# Fitting a nanobody to a protein adenylyltransferase

A phenylalanine sits on a helix of the target, a protein adenylyltransferase, with a leucine and an isoleucine beside it. Together they form a hydrophobic patch, and nearby strands and loops add polar and charged groups to the site. The binder is a nanobody, a single antibody domain with three binding loops, CDR1 to CDR3.

Target sequence: MNADILRERRDDILKVAARHKARNVRVFGSVARGEAGPRSDIDLVVRMEPDATLFDLIALERDLQEMLGQKVQVISEAGLKSWARDRILDEAVSF

Starting nanobody: DVQLVESGGGLVQPGGSLRLSCAASESLSSINTLAWYRQGPGEQRELVAVINAAGYTGYADSVKGRFTISRDNAKNMVYLLMSNLRPEDTAVYYCNRGSREPWGQGTQVTVSS

In silico complex, binder last:
């Protein structure tokens, strides 16, 4: 998966995210750096709505994996330890 | 890829307790989300408990108040403490980093009198 294919599916991704109470979807990791290979994971960081649960996050991850046909990791901003947060949020880009 | 190996299952009477363990091949500090799933005979695998790197947890309604997920990053271990076990909790239990292939062999829990 590369950034162009991800952008092509942007509206669908955002609809799935909203269904699972997730906003502000951004990509980080190898896709964000333009270094993604054919087997690279898709790494997404999201902001979960206040009433969302960790089950929502897992369900979102599962649904995106099914839709995109590729391994997807979804993490919430609130679920990051402070030292990792700066690295990930500095790298993260909208698509 | 991170390998996760489940252990600690067994035969227990209703009302009993077990602690499941999940050993990770890499540092848990690099793994944000860890989950326990279970699969009963002829059933689909279902999410039971989740814990993230910040220590927040979530549980399926069927196990709330009876199961506790925890992680020990220093030991590279994830645990599922199961209390007040019921026959309906009989399943193979799996540990996973989210919901990703490959799945481990799992550990069998059987609750029977």
């Amino acid at each position: 998966m590369n950034a162009d294919i991800l952008r092509e599916r942007r509206d669908d991704i955002l609809k799935v995210a909203a269904r699972h109470k997730a906003r502000n979807v951004r990509v980080f990791g190898s896709v964000a750096r333009g270094e993604a290979g054919p087997r690279s994971d898709i790494d997404l960081v999201v902001r979960m709505e206040p009433d969302a649960t960790l089950f929502d996050l897992i369900a979102l991850e599962r649904d995106l994996q099914e839709m995109l046909g590729q391994k997807v990791q979804v993490i919430s901003e609130a679920g990051l330890k402070s030292w990792a947060r700066d690295r990930i949020l500095d790298e993260a880009v909208s698509f | 890829d991170v390998q996760l190996v489940e252990s600690g299952g067994g035969l227990v009477q209703p009302g009993g307790s077990l602690r499941l363990s999940c050993a990770a091949s890499e540092s848990l500090s690099s793994i944000n989300t860890l989950a326990w799933y279970r699969q009963g005979p002829g059933e689909q695998r279902e999410l039971v408990a989740v814990i993230n790197a910040a220590g927040y947890t979530g549980y399926a309604d069927s196990v709330k108040g009876r199961f506790t997920i925890s992680r020990d990053n220093a030991k590279n271990m994830v645990y599922l403490l199961m209390s007040n076990l019921r026959p309906e909790d009989t399943a193979v239990y799996y540990c996973n980093r989210g919901s990703r292939e490959p799945w481990g062999q799992g550990t069998q829990v059987t609750v029977s009198s």

All structures and outcomes here are computed: a prediction, not an assay, judges each mutation. Residues are numbered sequentially along each chain, without an antibody numbering scheme.

At the start, the binder's Leu47, Val50, Asn52 and Ala60 cover the target's patch of Leu54, Phe55 and Ile58. Binder Asn32 rests on target Ile75, and binder Ala54 on target Gly79. On the polar side, binder Arg100 forms a salt bridge with target Asp41, and binder Asp1 forms another with target Lys71.

## CDR3, CDR1 and the polar side of the site

Round 1 changes binder Arg97 to Lys and Glu101 to Asp, both in CDR3. In silico, affinity falls steeply relative to the starting design. Arg97 originally grazes target Glu61 and Gln73, while the backbone of Glu101 hydrogen bonds to target Lys71. The variant has no reliable pose. Both mutations preserve charge but shorten the side chain, so reach or shape may matter, though either could be responsible.

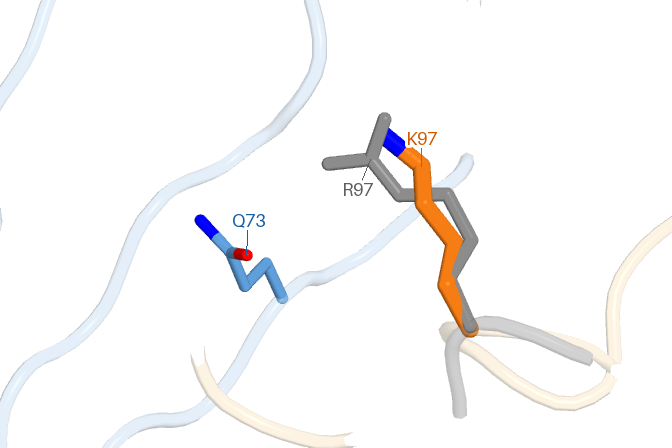
Binder Arg97 to Lys, laid onto the earlier pose near target Gln73, with the old side chain gray, the new one orange and target residues blue. Only one of the repeated predictions is pictured each time, with dashes for its possible hydrogen bonds; some don't hold up in repeat predictions, and the text doesn't count them.

Round 2 changes Ser29 to Leu and Ser30 to Gly in the binder's CDR1. The model predicts a stronger interface, and both mutations are carried forward. Position 29 makes no lasting contact before or after, and Gly30 only brushes target Trp83. The larger change is next door: binder Ile31 now packs against target Phe28, Ile75 and Leu80, while binder Asn32 leaves Ile75. Glycine permits backbone angles that other residues resist, so the loop may be settling differently, but its share cannot be separated from the leucine's.

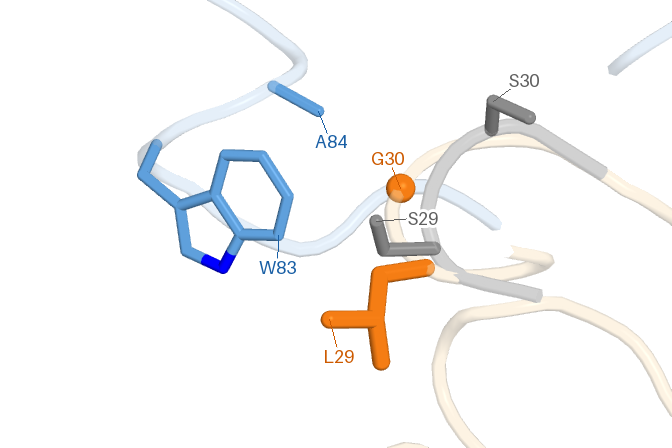
Binder Ser29 to Leu and Ser30 to Gly near target Trp83 and Ala84, with the old binder laid onto the new pose.

Round 3 changes Ser99 to Pro and Arg100 to Phe in CDR3. Next to the best design so far, this variant is predicted to bind far more weakly. Pro99 lies against target Gln65 without the backbone hydrogen bond that serine makes there. Phe100 touches target Gln65, Gln70 and Lys71, but a neutral ring cannot replace the salt bridge to Asp41. The pose shifts, adding some helix contacts while binder Asp1 loses its salt bridge and Ile31 much of its packing. The new packing seems a poor exchange for these losses.

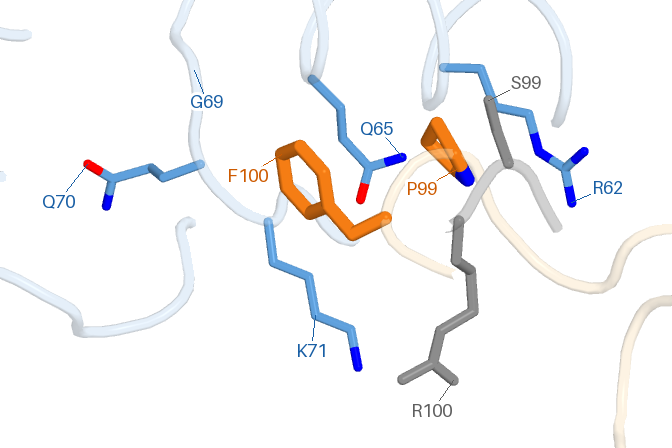
Binder Ser99 to Pro and Arg100 to Phe near target Gln65, Gln70 and Lys71, with the old binder laid onto the new pose.

Round 4 combines Asn52 to Tyr in CDR2 with Arg100 to Thr in CDR3. Computed affinity drops far below that of the best design so far, and the variant cannot be placed with confidence. Asn52 normally fits against target Leu54 and Gly79, where a tyrosine ring may be too large. Threonine has neither the length nor the charge to pair with target Asp41. Either change could account for the loss.

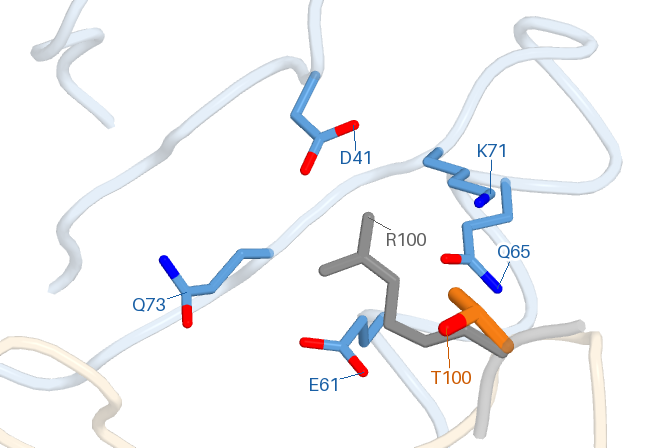
Binder Arg100 to Thr, laid onto the earlier pose near target Asp41, Gln65 and Lys71.

## CDR2 and the hydrophobic patch

Round 5 changes binder Tyr56 to Arg alone. According to the model, this greatly weakens the interface. The tyrosine only skims target Leu54 and Ala78, and the arginine is similarly loose against target Ala52 and Leu54. Elsewhere, binder Ile31 loses its packing with target Phe28 and Ile75. A charge may be unwelcome beside the hydrophobic patch, but such light local contacts do not explain so large an effect.

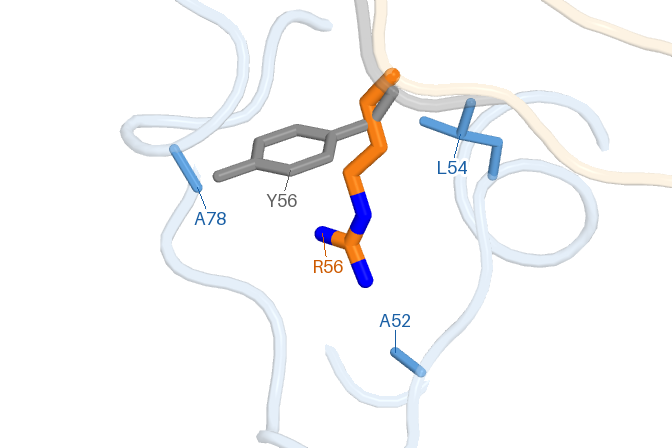
Binder Tyr56 to Arg beside target Ala52, Leu54 and Ala78.

Round 6 changes Leu29 to Phe in CDR1 and Val50 to Tyr in CDR2. The variant is expected to bind much less well than the best design so far, and it has no dependable pose. Leu29 has no steady partner, whereas Val50 meets target Leu54, Phe55 and Ile58 together. Suspicion falls on the tyrosine, a large ring replacing a compact side chain, although the pair of mutations leaves this unproven.

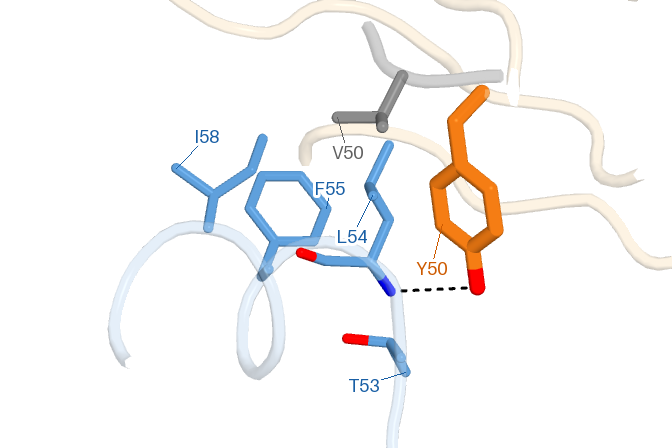
Binder Val50 to Tyr beside target Thr53, Leu54, Phe55 and Ile58.

Round 7 changes only binder Val50 to His. In silico, affinity declines sharply from the best design so far, again without a trustworthy pose. Here the loss belongs to position 50. Histidine is both larger and more polar than valine, so it probably crowds the patch or buries its ring nitrogens without hydrogen bond partners.

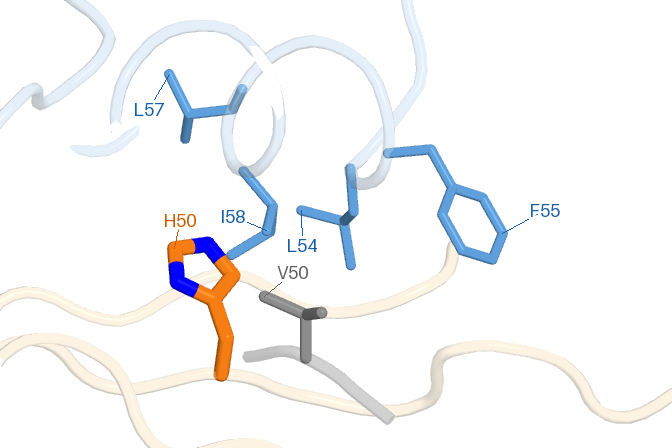
Binder Val50 to His beside target Leu54, Phe55, Leu57 and Ile58.

Round 8 changes Gly30 to Asn in CDR1 and Tyr56 to Val in CDR2. The model gives a much weaker interface and no settled pose. Both original residues touch the target only lightly, Gly30 at Trp83 and Tyr56 at Leu54 and Ala78, so contacts offer little explanation. Taken with round 5, the result suggests that Tyr56 may support the binder's own shape, though the asparagine could also contribute.

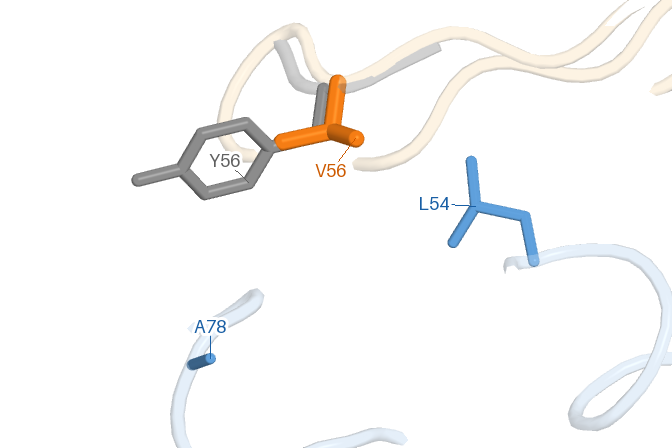
Binder Tyr56 to Val beside target Leu54 and Ala78.

Round 9 changes binder Val50 to Trp and Arg97 to Gly. Compared with the best design so far, predicted binding is far poorer. The nanobody adopts a different pose, in which Trp50 retains only target Leu54 among valine's partners. Gly97 loses the arginine's hydrogen bond to target Gln73 and finds no replacement. Tryptophan offers ample hydrophobic surface, so any harm it does probably comes from its bulk.

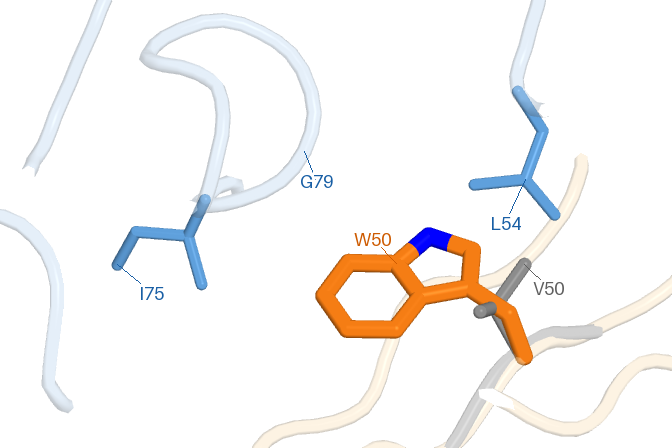
Binder Val50 to Trp near target Leu54, Ile75 and Gly79, with the old binder laid onto the new pose.

Round 10 changes Ile51 to Thr in CDR2 and Arg97 to Tyr in CDR3. Modelled affinity falls far short of the best design so far, and the binding geometry is uncertain. Ile51 makes only glancing contact with target Leu54, while Arg97 supplies the hydrogen bond to target Gln73. Lysine, glycine and tyrosine at position 97 all accompany large losses. This points to a need for arginine, although each comes with a second mutation.

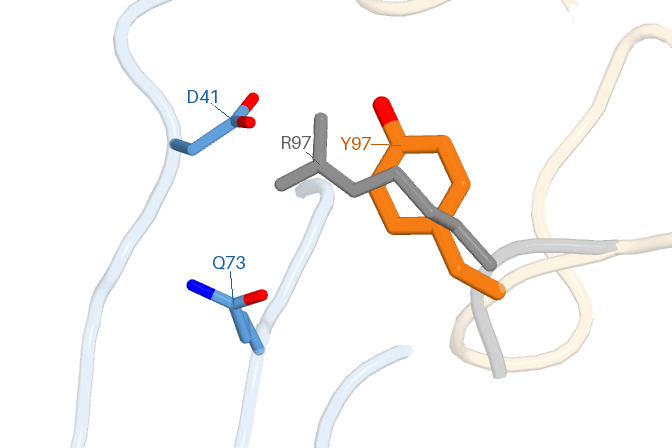
Binder Arg97 to Tyr, laid onto the earlier pose near target Asp41 and Gln73.

Round 11 changes binder Ala54 to Phe and Ser99 to Ala. The model says the pair severely weakens the interface, leaving no convincing pose. Ala54 sits against target Gly79, close enough for their backbones to hydrogen bond, and a phenyl ring could prevent that approach. Ser99 bonds to target Gln65 through its backbone, which alanine could in principle still do. Crowding at binder position 54 is therefore plausible, but unconfirmed.

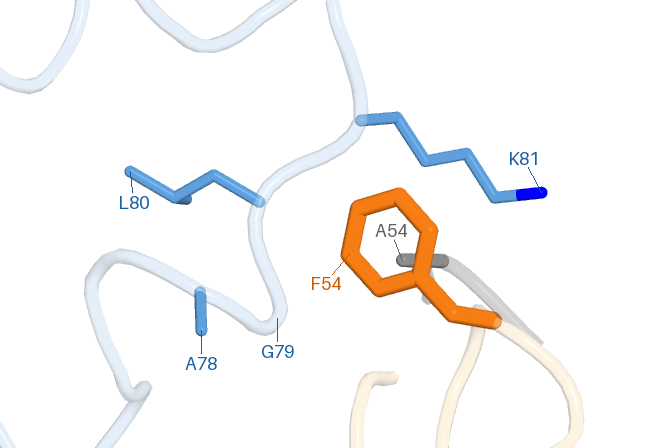
Binder Ala54 to Phe beside target Ala78, Gly79, Leu80 and Lys81.

Round 12 changes Gly58 to Ser in CDR2. The variant is predicted to bind better than the best design so far, and it takes that place. Glycine hardly reaches target Leu54 and Phe55, whereas serine packs against both and hydrogen bonds to the Leu54 backbone. A small side chain appears to fill spare room while finding a partner for its hydroxyl. CDR1 also rearranges: binder Ile31 gives up its packing, Asn32 returns to target Ile75 and bonds to the backbone of target Gly79, and binder Thr33 meets target Ile58.

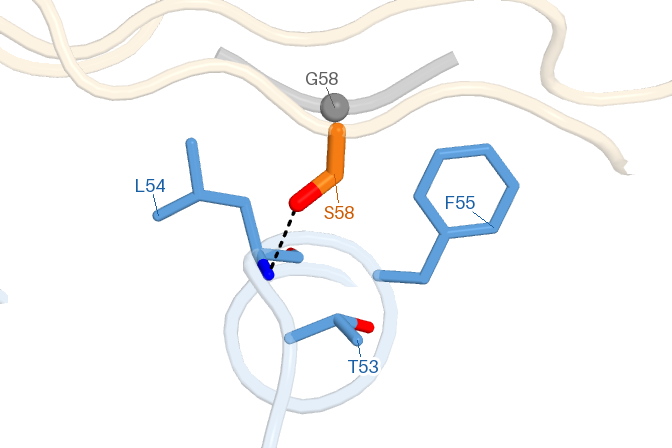
Binder Gly58 to Ser beside target Thr53, Leu54 and Phe55.

## CDR1 between helix and strand

Round 13 changes Thr33 to Leu in CDR1 and Ala53 to Gln in CDR2. In silico, affinity improves over the best design so far, and both mutations are kept. Threonine contacts target Ile58, and the longer, nonpolar leucine reaches target Leu57 as well. Position 53 remains peripheral, lightly touching target Gly79 and Lys81 before, and Ile75 and Lys81 after. Binder Asn32 loses its bond to Gly79, but its backbone and that of binder Gly30 now hydrogen bond to target Gln73. Wider hydrophobic coverage by Leu33 is a likely reason for the gain, though neither mutation is tested alone.

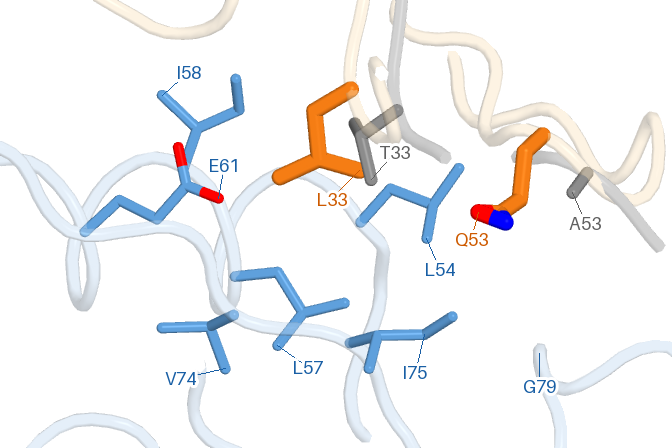
Binder Thr33 to Leu and Ala53 to Gln among target Leu57, Ile58, Ile75 and Gly79.

Round 14 changes binder Asn32 to Lys and Leu33 to Val. The modelled interface becomes far weaker, with no reliable placement of the binder. In the best design so far, Asn32 lies against target Gln73 and Ile75 and hydrogen bonds to both Gln73 and the backbone of target Val74. A long, charged lysine is unlikely to reproduce the fit of that short amide, and valine may not reach target Leu57. The two effects cannot be separated.

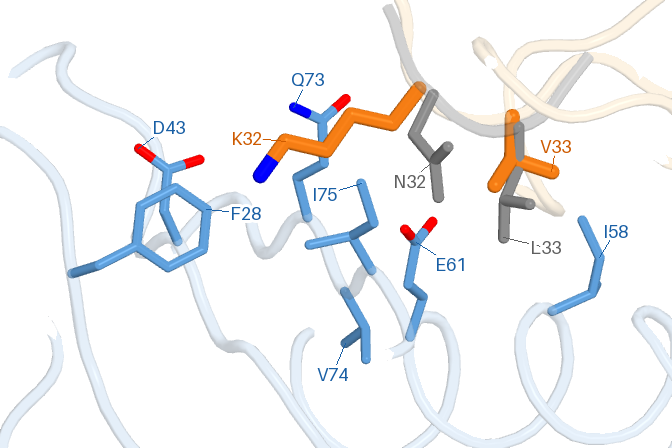
Binder Asn32 to Lys and Leu33 to Val, laid onto the earlier pose near target Ile58, Gln73, Val74 and Ile75.

## CDR3 and CDR2 across the site

Round 15 changes binder Ala54 to Gly and Arg100 to Pro. Next to the best design so far, the variant is expected to bind less well. Gly54 loses the alanine's contact with target Gly79. Arg100 by now pairs with target Asp41, lies along Lys71 despite their like charges, and hydrogen bonds to target Gln65 and the Val72 backbone. Proline merely grazes Gln65 and Lys71. Binder Ser99 gains hydrogen bonds to target Glu61 and Gln65, which may soften the loss.

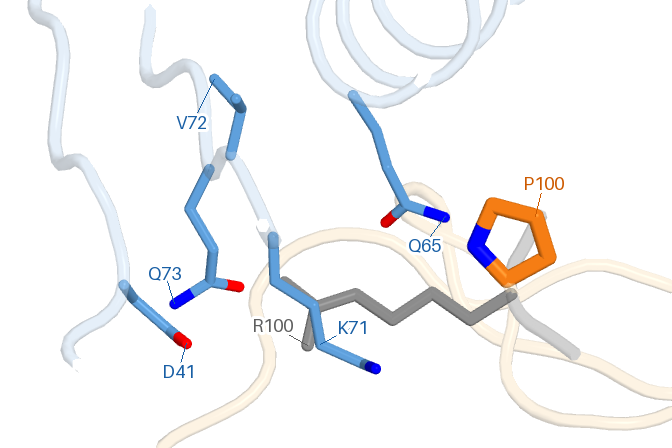
Binder Arg100 to Pro near target Asp41, Gln65, Lys71 and Val72.

Round 16 changes binder Ser58 to Ile and Arg100 to Trp. Computed affinity declines greatly relative to the best design so far. The new isoleucine touches target Thr53, Leu54 and Phe55 but has no hydroxyl for the hydrogen bond, and binder Ala60 loses contact with Phe55. Trp100 rests against target Gln65 and Lys71 without the arginine's salt bridge or hydrogen bonds. At both positions packing replaces specific polar bonds, apparently at a net cost.

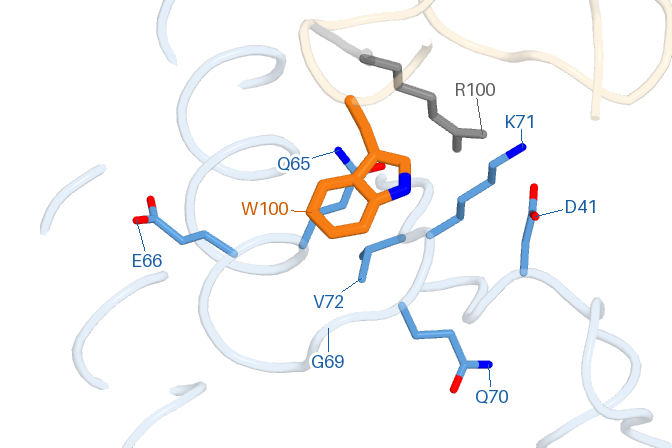
Binder Arg100 to Trp near target Asp41, Gln65, Lys71 and Val72.

Round 17 changes binder Val50 to Tyr, this time alone. The model predicts a much weaker interface and cannot position the variant with confidence. Unlike round 6, this isolates the tyrosine. Histidine, tryptophan and tyrosine differ in polarity, but all are larger than valine, which suggests that space against target Leu54, Phe55 and Ile58 is limited.

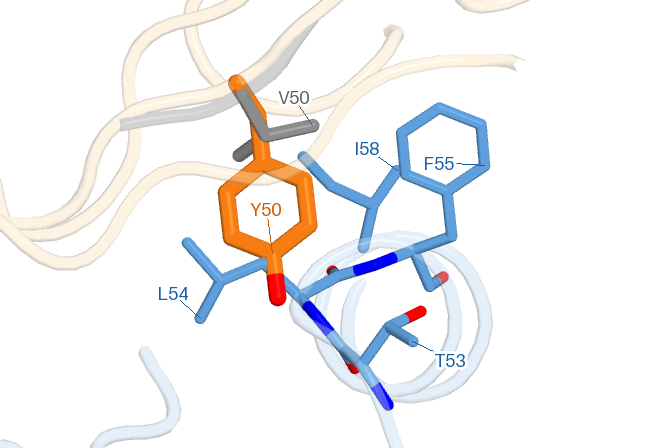
Binder Val50 to Tyr, laid onto the earlier pose near target Leu54, Phe55 and Ile58.

Round 18 changes Gly30 to Glu in CDR1 and Ser99 to His in CDR3. The variant is predicted to bind about as well as the best design so far, and it is not adopted. Glu30 preserves the hydrogen bond to target Gln73, which uses the binder's backbone. Ser99 at this stage only skims the target helix, while His99 packs against target Arg62 and makes a backbone hydrogen bond to Gln65. Both positions seem to have some latitude, unless the two effects cancel.

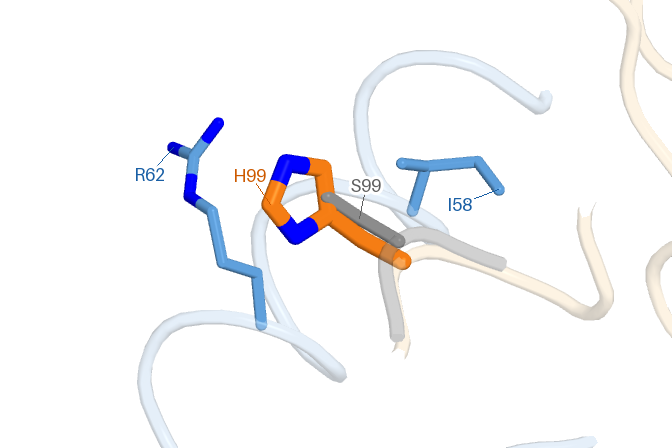
Binder Ser99 to His near target Ile58 and Arg62.

## The whole interface

The best design overall comes from round 13. It carries Ser29 to Leu, Ser30 to Gly, Thr33 to Leu, Ala53 to Gln and Gly58 to Ser. Its interface is confidently modelled, and its predicted binding is far better than that of the starting nanobody.

Final nanobody: DVQLVESGGGLVQPGGSLRLSCAASESLLGINLLAWYRQGPGEQRELVAVINQAGYTSYADSVKGRFTISRDNAKNMVYLLMSNLRPEDTAVYYCNRGSREPWGQGTQVTVSS

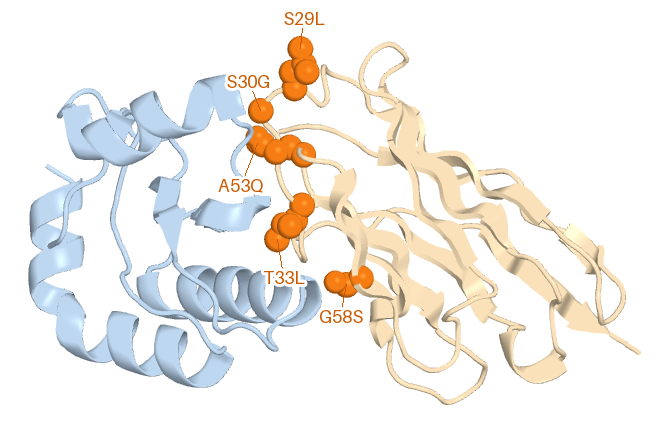
The final complex, with the target pale blue, the binder pale orange and side chains that differ from the start shown as orange spheres.

Over the target's Leu54, Phe55, Leu57 and Ile58, the predictions favor closely fitted aliphatic side chains: a compact valine at binder position 50 and a leucine at 33, supported by the unchanged Leu47 and Ala60. At the edge of this patch they favor serine at binder position 58, small and able to bond to the target backbone. Near target Gly79, they favor keeping the binder's small Ala54.

On the polar side, the predictions favor Asn32 and the CDR1 backbone against the target strand from Gln73 to Ile75. They also favor arginine at binder positions 97 and 100, both of which pair with target Asp41 and add hydrogen bonds nearby. Much of this evidence comes from paired mutations, so the individual contributions are less certain.

The predictions argue against rings at binder position 50, against trading salt bridges and hydrogen bonds for bulk, and against replacing binder Tyr56 simply because its contacts look slight.